# Editing an antibody Fv against a bacterial monooxygenase

The target, a bacterial monooxygenase: MTEEKLPERYVGPVMRVGDLADAVLDAIRIDNNEREIDVDEHASYIRIKVLGLCVIHLDTVSKMVGRKITRGDIEMMMPSFEGFITTTTDSIVFRDKY

The starting antibody, numbered sequentially along each chain: VH: QVQLVQSGAEVKKPGSSVKVSCKASGGSISDSHYSWVRQAPGQGLEWMGWIFLFFGGTNYAQKFQGRVIITADESSNTAYMELNSLKSEDTAVYYCAKSRRYDFDSEYYPNNAALVIWGQGTMVTVSS VL: DIVLTQTPLSLPVSLGDQASISCRSSQSLLYDNDTYLLHWYLQKPGQSPKLLIYKASNRASGVPDRFSGSGSGTDFTLKISRVEAEDLGVYFCSQNLQGFQYTFGAGTKLELK

Every structure and binding outcome here is computed rather than measured.

## Trial 1: VH F55Y and VL Y31F

VH F55, in CDR-H2, rests against target V14, Y45 and P79, and its backbone hydrogen-bonds to R47. VL Y31, in CDR-L1, bonds to the target's G72 backbone.

The predicted outcome is a large loss of binding, so the starting design stays. No reliable pose emerges to explain it, though a hydroxyl may fit poorly in the largely nonpolar surroundings of VH 55.

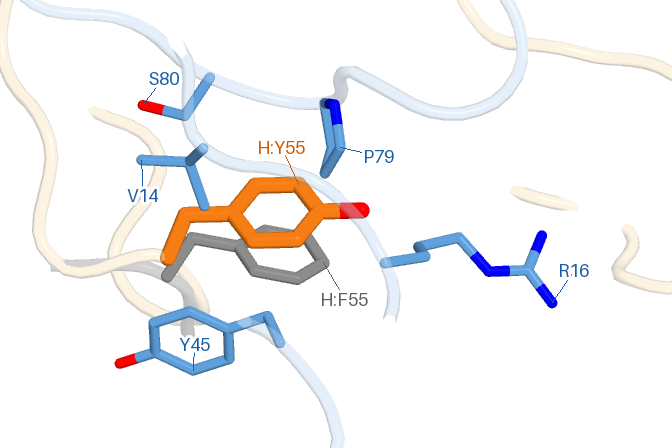
VH F55Y overlaid on the earlier pose near target V14, Y45 and P79, with the old side chain gray, the new one orange and target residues blue. These views use one predicted model apiece and draw its polar contacts as dashes; the discussion ignores those that don't recur across predictions.

## Trial 2: VL Q98V/G99F

Both CDR-L3 residues only graze the target, Q98 at I85 to T87 and G99 at F81 and I85.

Against the target, this form is predicted to perform better than the starting design, and both swaps are kept. VL V98 remains peripheral, while VL F99 settles against target E75, M78, P79 and F81. The ring plausibly fills space that glycine leaves empty, although neither swap is tested alone.

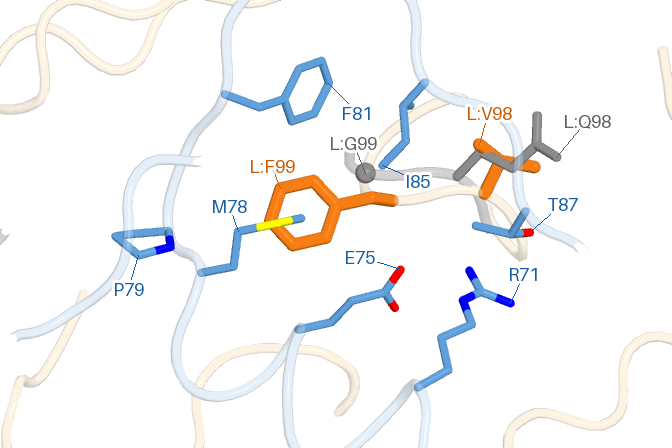
VL Q98V/G99F with target E75, M78, P79, F81 and I85.

## Trial 3: VH F54Y/F55I and VL Y31I

Both VH phenylalanines touch target Y45. VL Y31 now lies along target R71, G72 and E75, hydrogen-bonding to E75.

With these swaps, the modelled antibody appears to bind about as tightly, and they are not adopted. VH Y54 still meets target Y45, and VH I55 touches V14, H42 and Y45, preserving the R47 bond. VL I31 contacts target G72 and E75. Aliphatic side chains thus seem workable at VH 55 and VL 31.

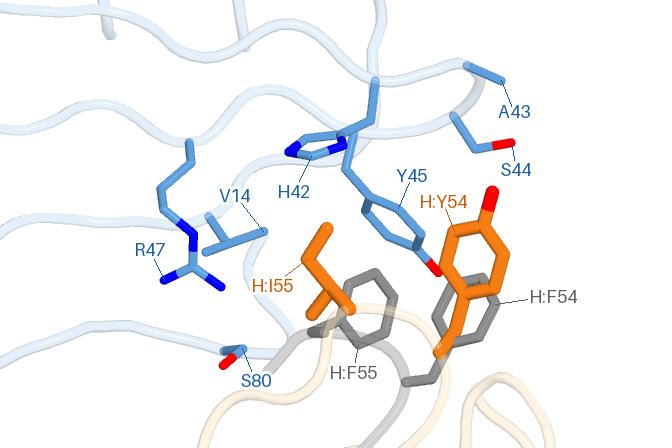
VH F54Y/F55I with target V14, H42, Y45 and R47.

## Trial 4: VH Y109E/A113Y

In CDR-H3, Y109 brushes target M76, while A113 has no lasting contact.

Relative to the best design so far, this variant reduces predicted binding and is dropped. VH E109 makes no stable contact, and VH Y113 only skims target E75 and M76. Contacts shift elsewhere too, but none clearly explains the loss.

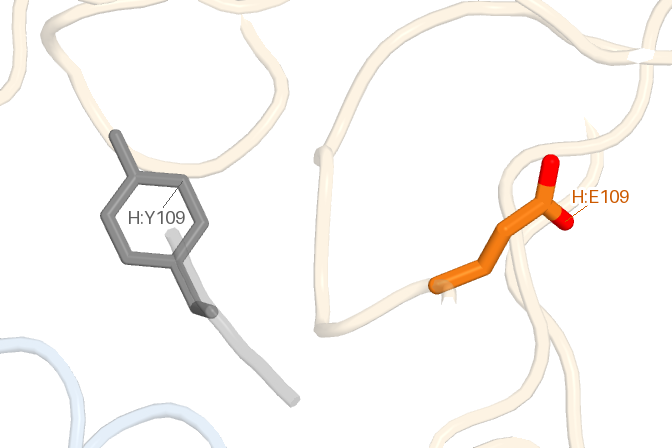
VH Y109E, with the old binder overlaid on the new pose and no target residue close enough to draw.

## Trial 5: VH F54V/D103E/F104E

VH F54 leans on target Y45. In CDR-H3, D103 grazes target R16, while F104 lies against that arginine and bonds to it through the backbone.

Predicted binding suffers, and the swaps are discarded. None of the new residues holds a target contact. Glutamate might look like a natural partner for arginine, but no salt bridge appears to offset the lost aromatic packing.

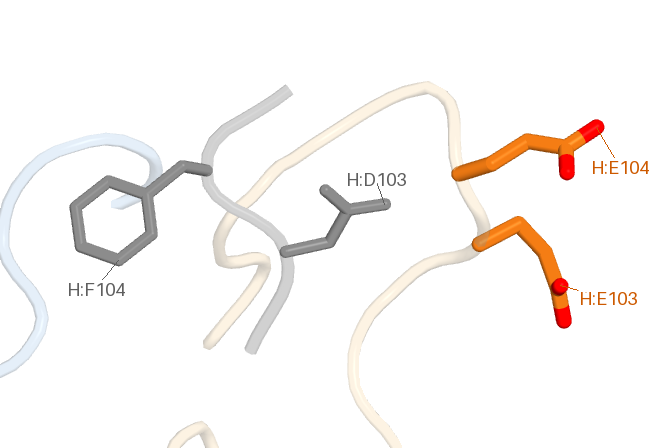
VH D103E/F104E, with the old binder overlaid on the new pose and no target residue within drawing range.

## Trial 6: VH Y108P/Y109E

These CDR-H3 tyrosines touch little: Y108 has no persistent contact, and Y109 just reaches target M76.

Computed binding comes out stronger than for the best design so far, so both swaps carry forward. VH P108 nestles against target M76, which VH E109 only brushes. Proline may shape the loop while offering methionine a nonpolar surface. Y109E also appears in trial 4, making proline the likelier contributor without proving it.

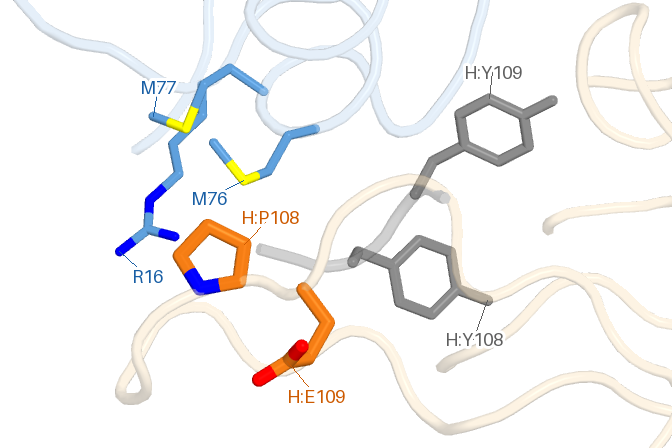
VH Y108P/Y109E near target R16, M76 and M77, with the old binder overlaid on the new pose.

## Trial 7: VH F55N/F104V and VL L97I

VH F55 covers target V14, Y45, P79 and S80. The backbones of VH F55, VH F104 and VL L97 bond to target R47, R16 and R71, respectively.

The outcome for target engagement is a predicted loss, and nothing is kept. VL I97 retains its bond, but VH N55 has only a hydrogen bond to target S80, and VH V104 disengages. Losing large nonpolar side chains and their backbone bonds is a likely cause.

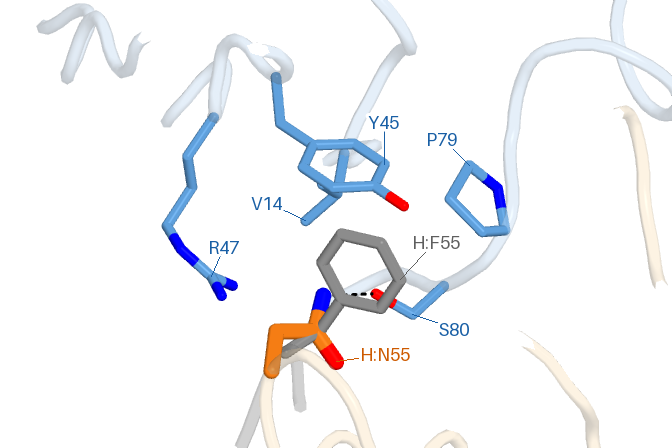
VH F55N with target V14, Y45, R47, P79 and S80.

## Trial 8: VH F104T and VL D32Y

VH F104 makes its backbone bond to target R16, while VL D32, in CDR-L1, hydrogen-bonds to target T70.

This form is expected to perform worse than the best design so far and is set aside. VH T104 scarcely reaches target R16, and VL Y32 trades its bond for contact with target G72. Either lost hydrogen bond could matter. Even a backbone bond may depend on the side chain that positions it.

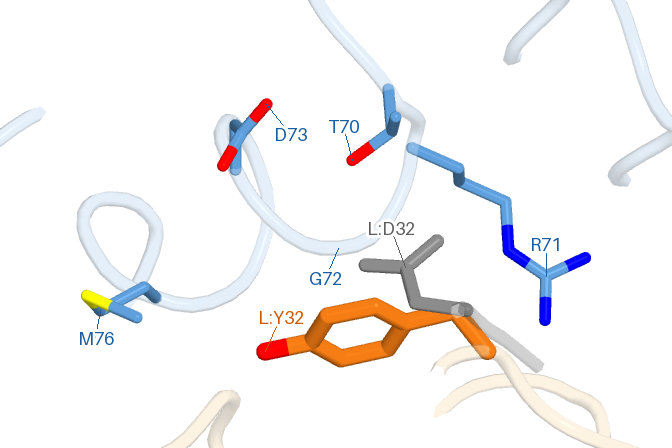
VL D32Y with target T70, G72, D73 and M76.

## Trial 9: VH W50I/F55W

In CDR-H2, W50 sits against target F81, and F55 occupies the patch around target V14, Y45 and P79.

With this pair, the antibody is predicted to bind far less tightly, so neither swap stays. The pose is too uncertain to assign contacts. Isoleucine may leave a gap beside target F81, tryptophan may crowd the neighbouring patch, or both.

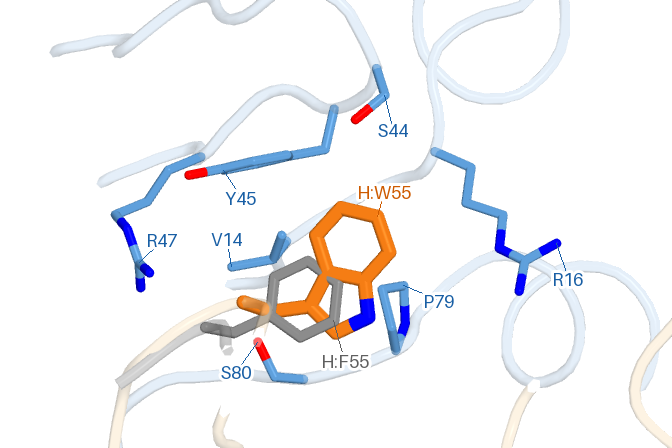
VH F55W with target V14, Y45, R47 and P79.

## Trial 10: VH W50T/F104W and VL V98Y

VH W50 meets target F81, VH F104 bonds to target R16, and VL V98 lightly touches target R71, I85 and T87.

What this variant does to predicted binding is reduce it sharply, and it is dropped. Again there is no dependable pose. Both trials replacing VH W50 fare badly, suggesting that its broad ring matters, though other swaps accompany it each time.

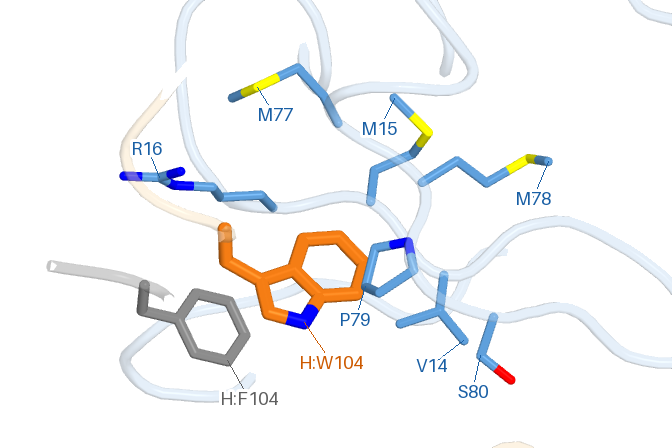
VH F104W overlaid on the earlier pose near target V14, R16, M77 and P79.

## Trial 11: VH N59S and VL Y31L/F99Y

VH N59, in CDR-H2, touches target F81 and bonds to the G83 backbone. VL Y31 bonds to target E75, and VL F99 contacts E75, M78, P79 and F81.

Predicted binding is essentially unaffected, so the best design so far stands. VH S59 and VL L31 lose those hydrogen bonds, while VL Y99 gains bonds to the target backbone at M78 and P79. Gains and losses may cancel.

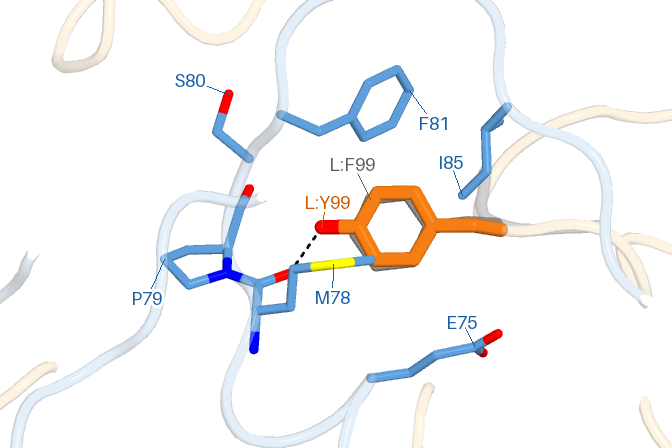
VL F99Y with target E75, M78, P79, F81 and I85.

## Trial 12: VH F54V/G57N

In CDR-H2, F54 rests on target Y45, and G57 skims target S80 and E82.

Modelled binding comes out weaker than for the best design so far, and the pair is discarded. VH N57 bonds to target R47 and E82 and touches F81, but VH V54 loses Y45, as in trial 5. Valine seems too short, and new polar bonds, which compete with water, may not compensate.

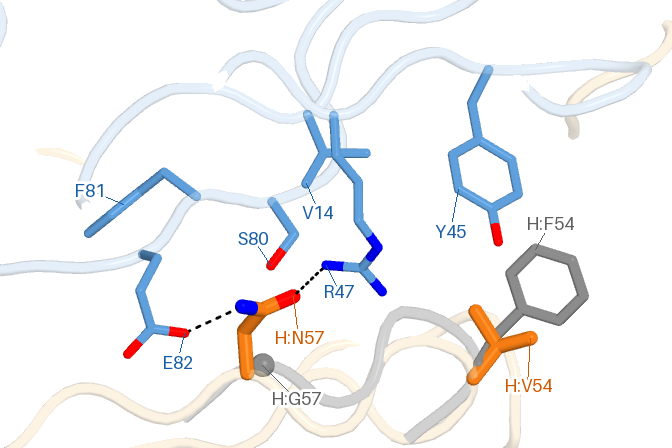
VH F54V/G57N with target Y45, R47, F81 and E82.

## Trial 13: VH F52Y and VL Y31Q

VH F52, in CDR-H2, presses against target P79. VL Y31 spans target R71, G72 and E75.

The computed outcome is a large loss of engagement, and neither swap is kept. VH Y52 touches target P79 and S80, while VL Q31 keeps the E75 hydrogen bond but loses its packing. VH F55 also loses its bond to target R47, so the added hydroxyl may disturb CDR-H2, though either swap could be responsible.

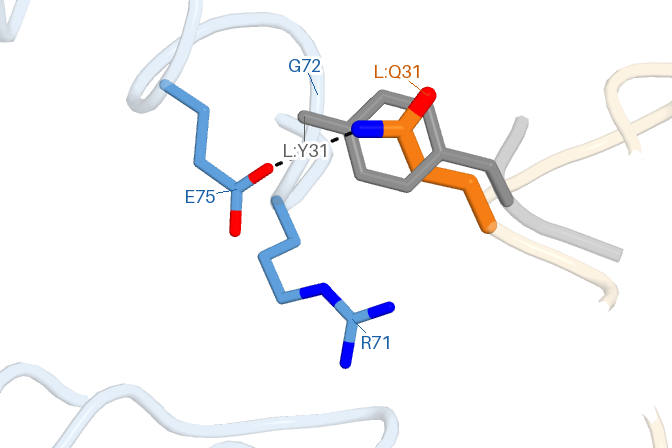
VL Y31Q with target R71, G72 and E75.

## Trial 14: VH L53P and VL Y31L

VH L53, in CDR-H2, makes no sustained target contact. VL Y31 touches target R71, G72 and E75, bonding to the last.

Predicted binding improves, and both swaps carry forward. VH P53 stays off the target, and VL L31 touches only target G72, so the contacts don't explain the gain. Proline might steady the loop bearing VH F52, F54 and F55.

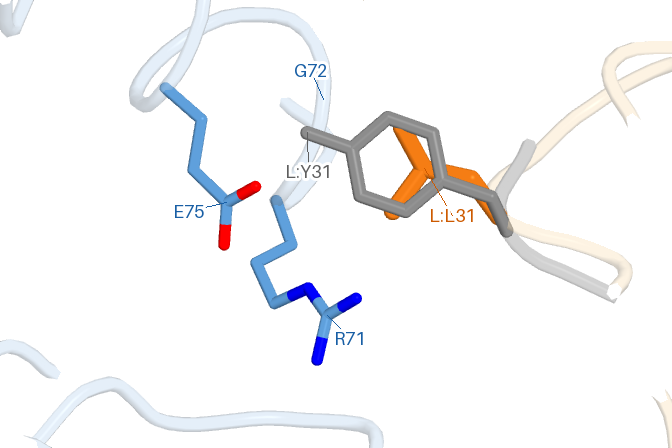
VL Y31L with target R71, G72 and E75.

## Trial 15: VH S106L and VL D32S/Q101A

VH S106, in CDR-H3, bonds through its backbone to target R16. VL D32 bonds to target T70 and the G72 backbone, while VL Q101, in CDR-L3, grazes target I85.

With these swaps, the modelled antibody appears to bind more tightly, and all are kept. VH L106 preserves its bond, VL S32 bonds to target D73 and touches M76, and VL A101 has no lasting contact. Removing a negative charge near target D73 may help, but no swap can take sole credit.

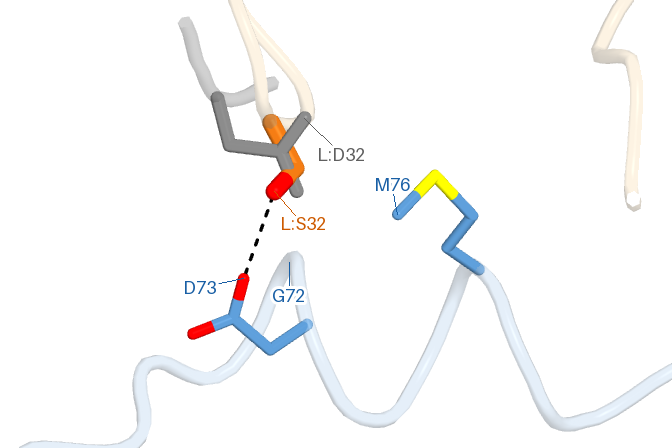
VL D32S near target G72, D73 and M76, with the old binder overlaid on the new pose.

## The final design: VH L53P/S106L/Y108P/Y109E and VL Y31L/D32S/Q98V/G99F/Q101A

The best design overall comes from trial 15: VH: QVQLVQSGAEVKKPGSSVKVSCKASGGSISDSHYSWVRQAPGQGLEWMGWIFPFFGGTNYAQKFQGRVIITADESSNTAYMELNSLKSEDTAVYYCAKSRRYDFDLEPEPNNAALVIWGQGTMVTVSS VL: DIVLTQTPLSLPVSLGDQASISCRSSQSLLLSNDTYLLHWYLQKPGQSPKLLIYKASNRASGVPDRFSGSGSGTDFTLKISRVEAEDLGVYFCSQNLVFFAYTFGAGTKLELK

It is predicted to bind far better than the start, with a confidently modelled interface.

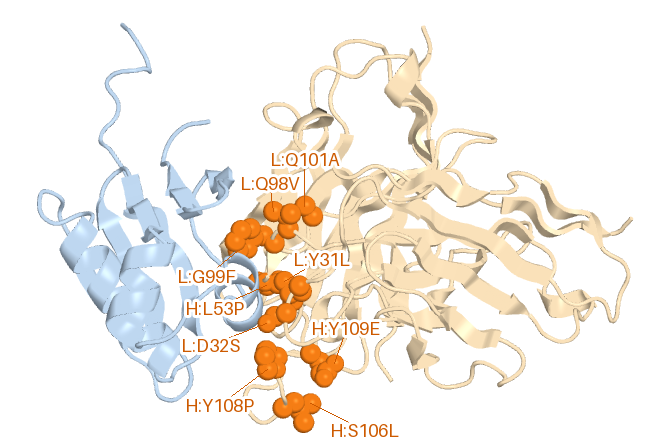
The final complex, with the target pale blue, the antibody pale orange and changed side chains as orange spheres.

## What this target wants

The predictions favor an aromatic CDR-H2, with VH W50 on target F81, VH F52 on P79 and VH F54 on Y45. VH 55 suits phenylalanine, or apparently isoleucine, beside target V14. In CDR-H3, they favor VH F104 against target R16, backbone bonds to that arginine, and a compact VH P108 on target M76.

On VL, they favor an aromatic ring at 99 beside target M78 and I85, a nonpolar residue such as leucine at 31, and a small, neutral hydrogen-bonding residue at 32 near target D73.

Because swaps always come in groups, the cautions are tentative. The predictions argue against replacing VH W50 or F104, shortening VH F54, adding a hydroxyl to VH F52, or making VH 55 polar or bulkier.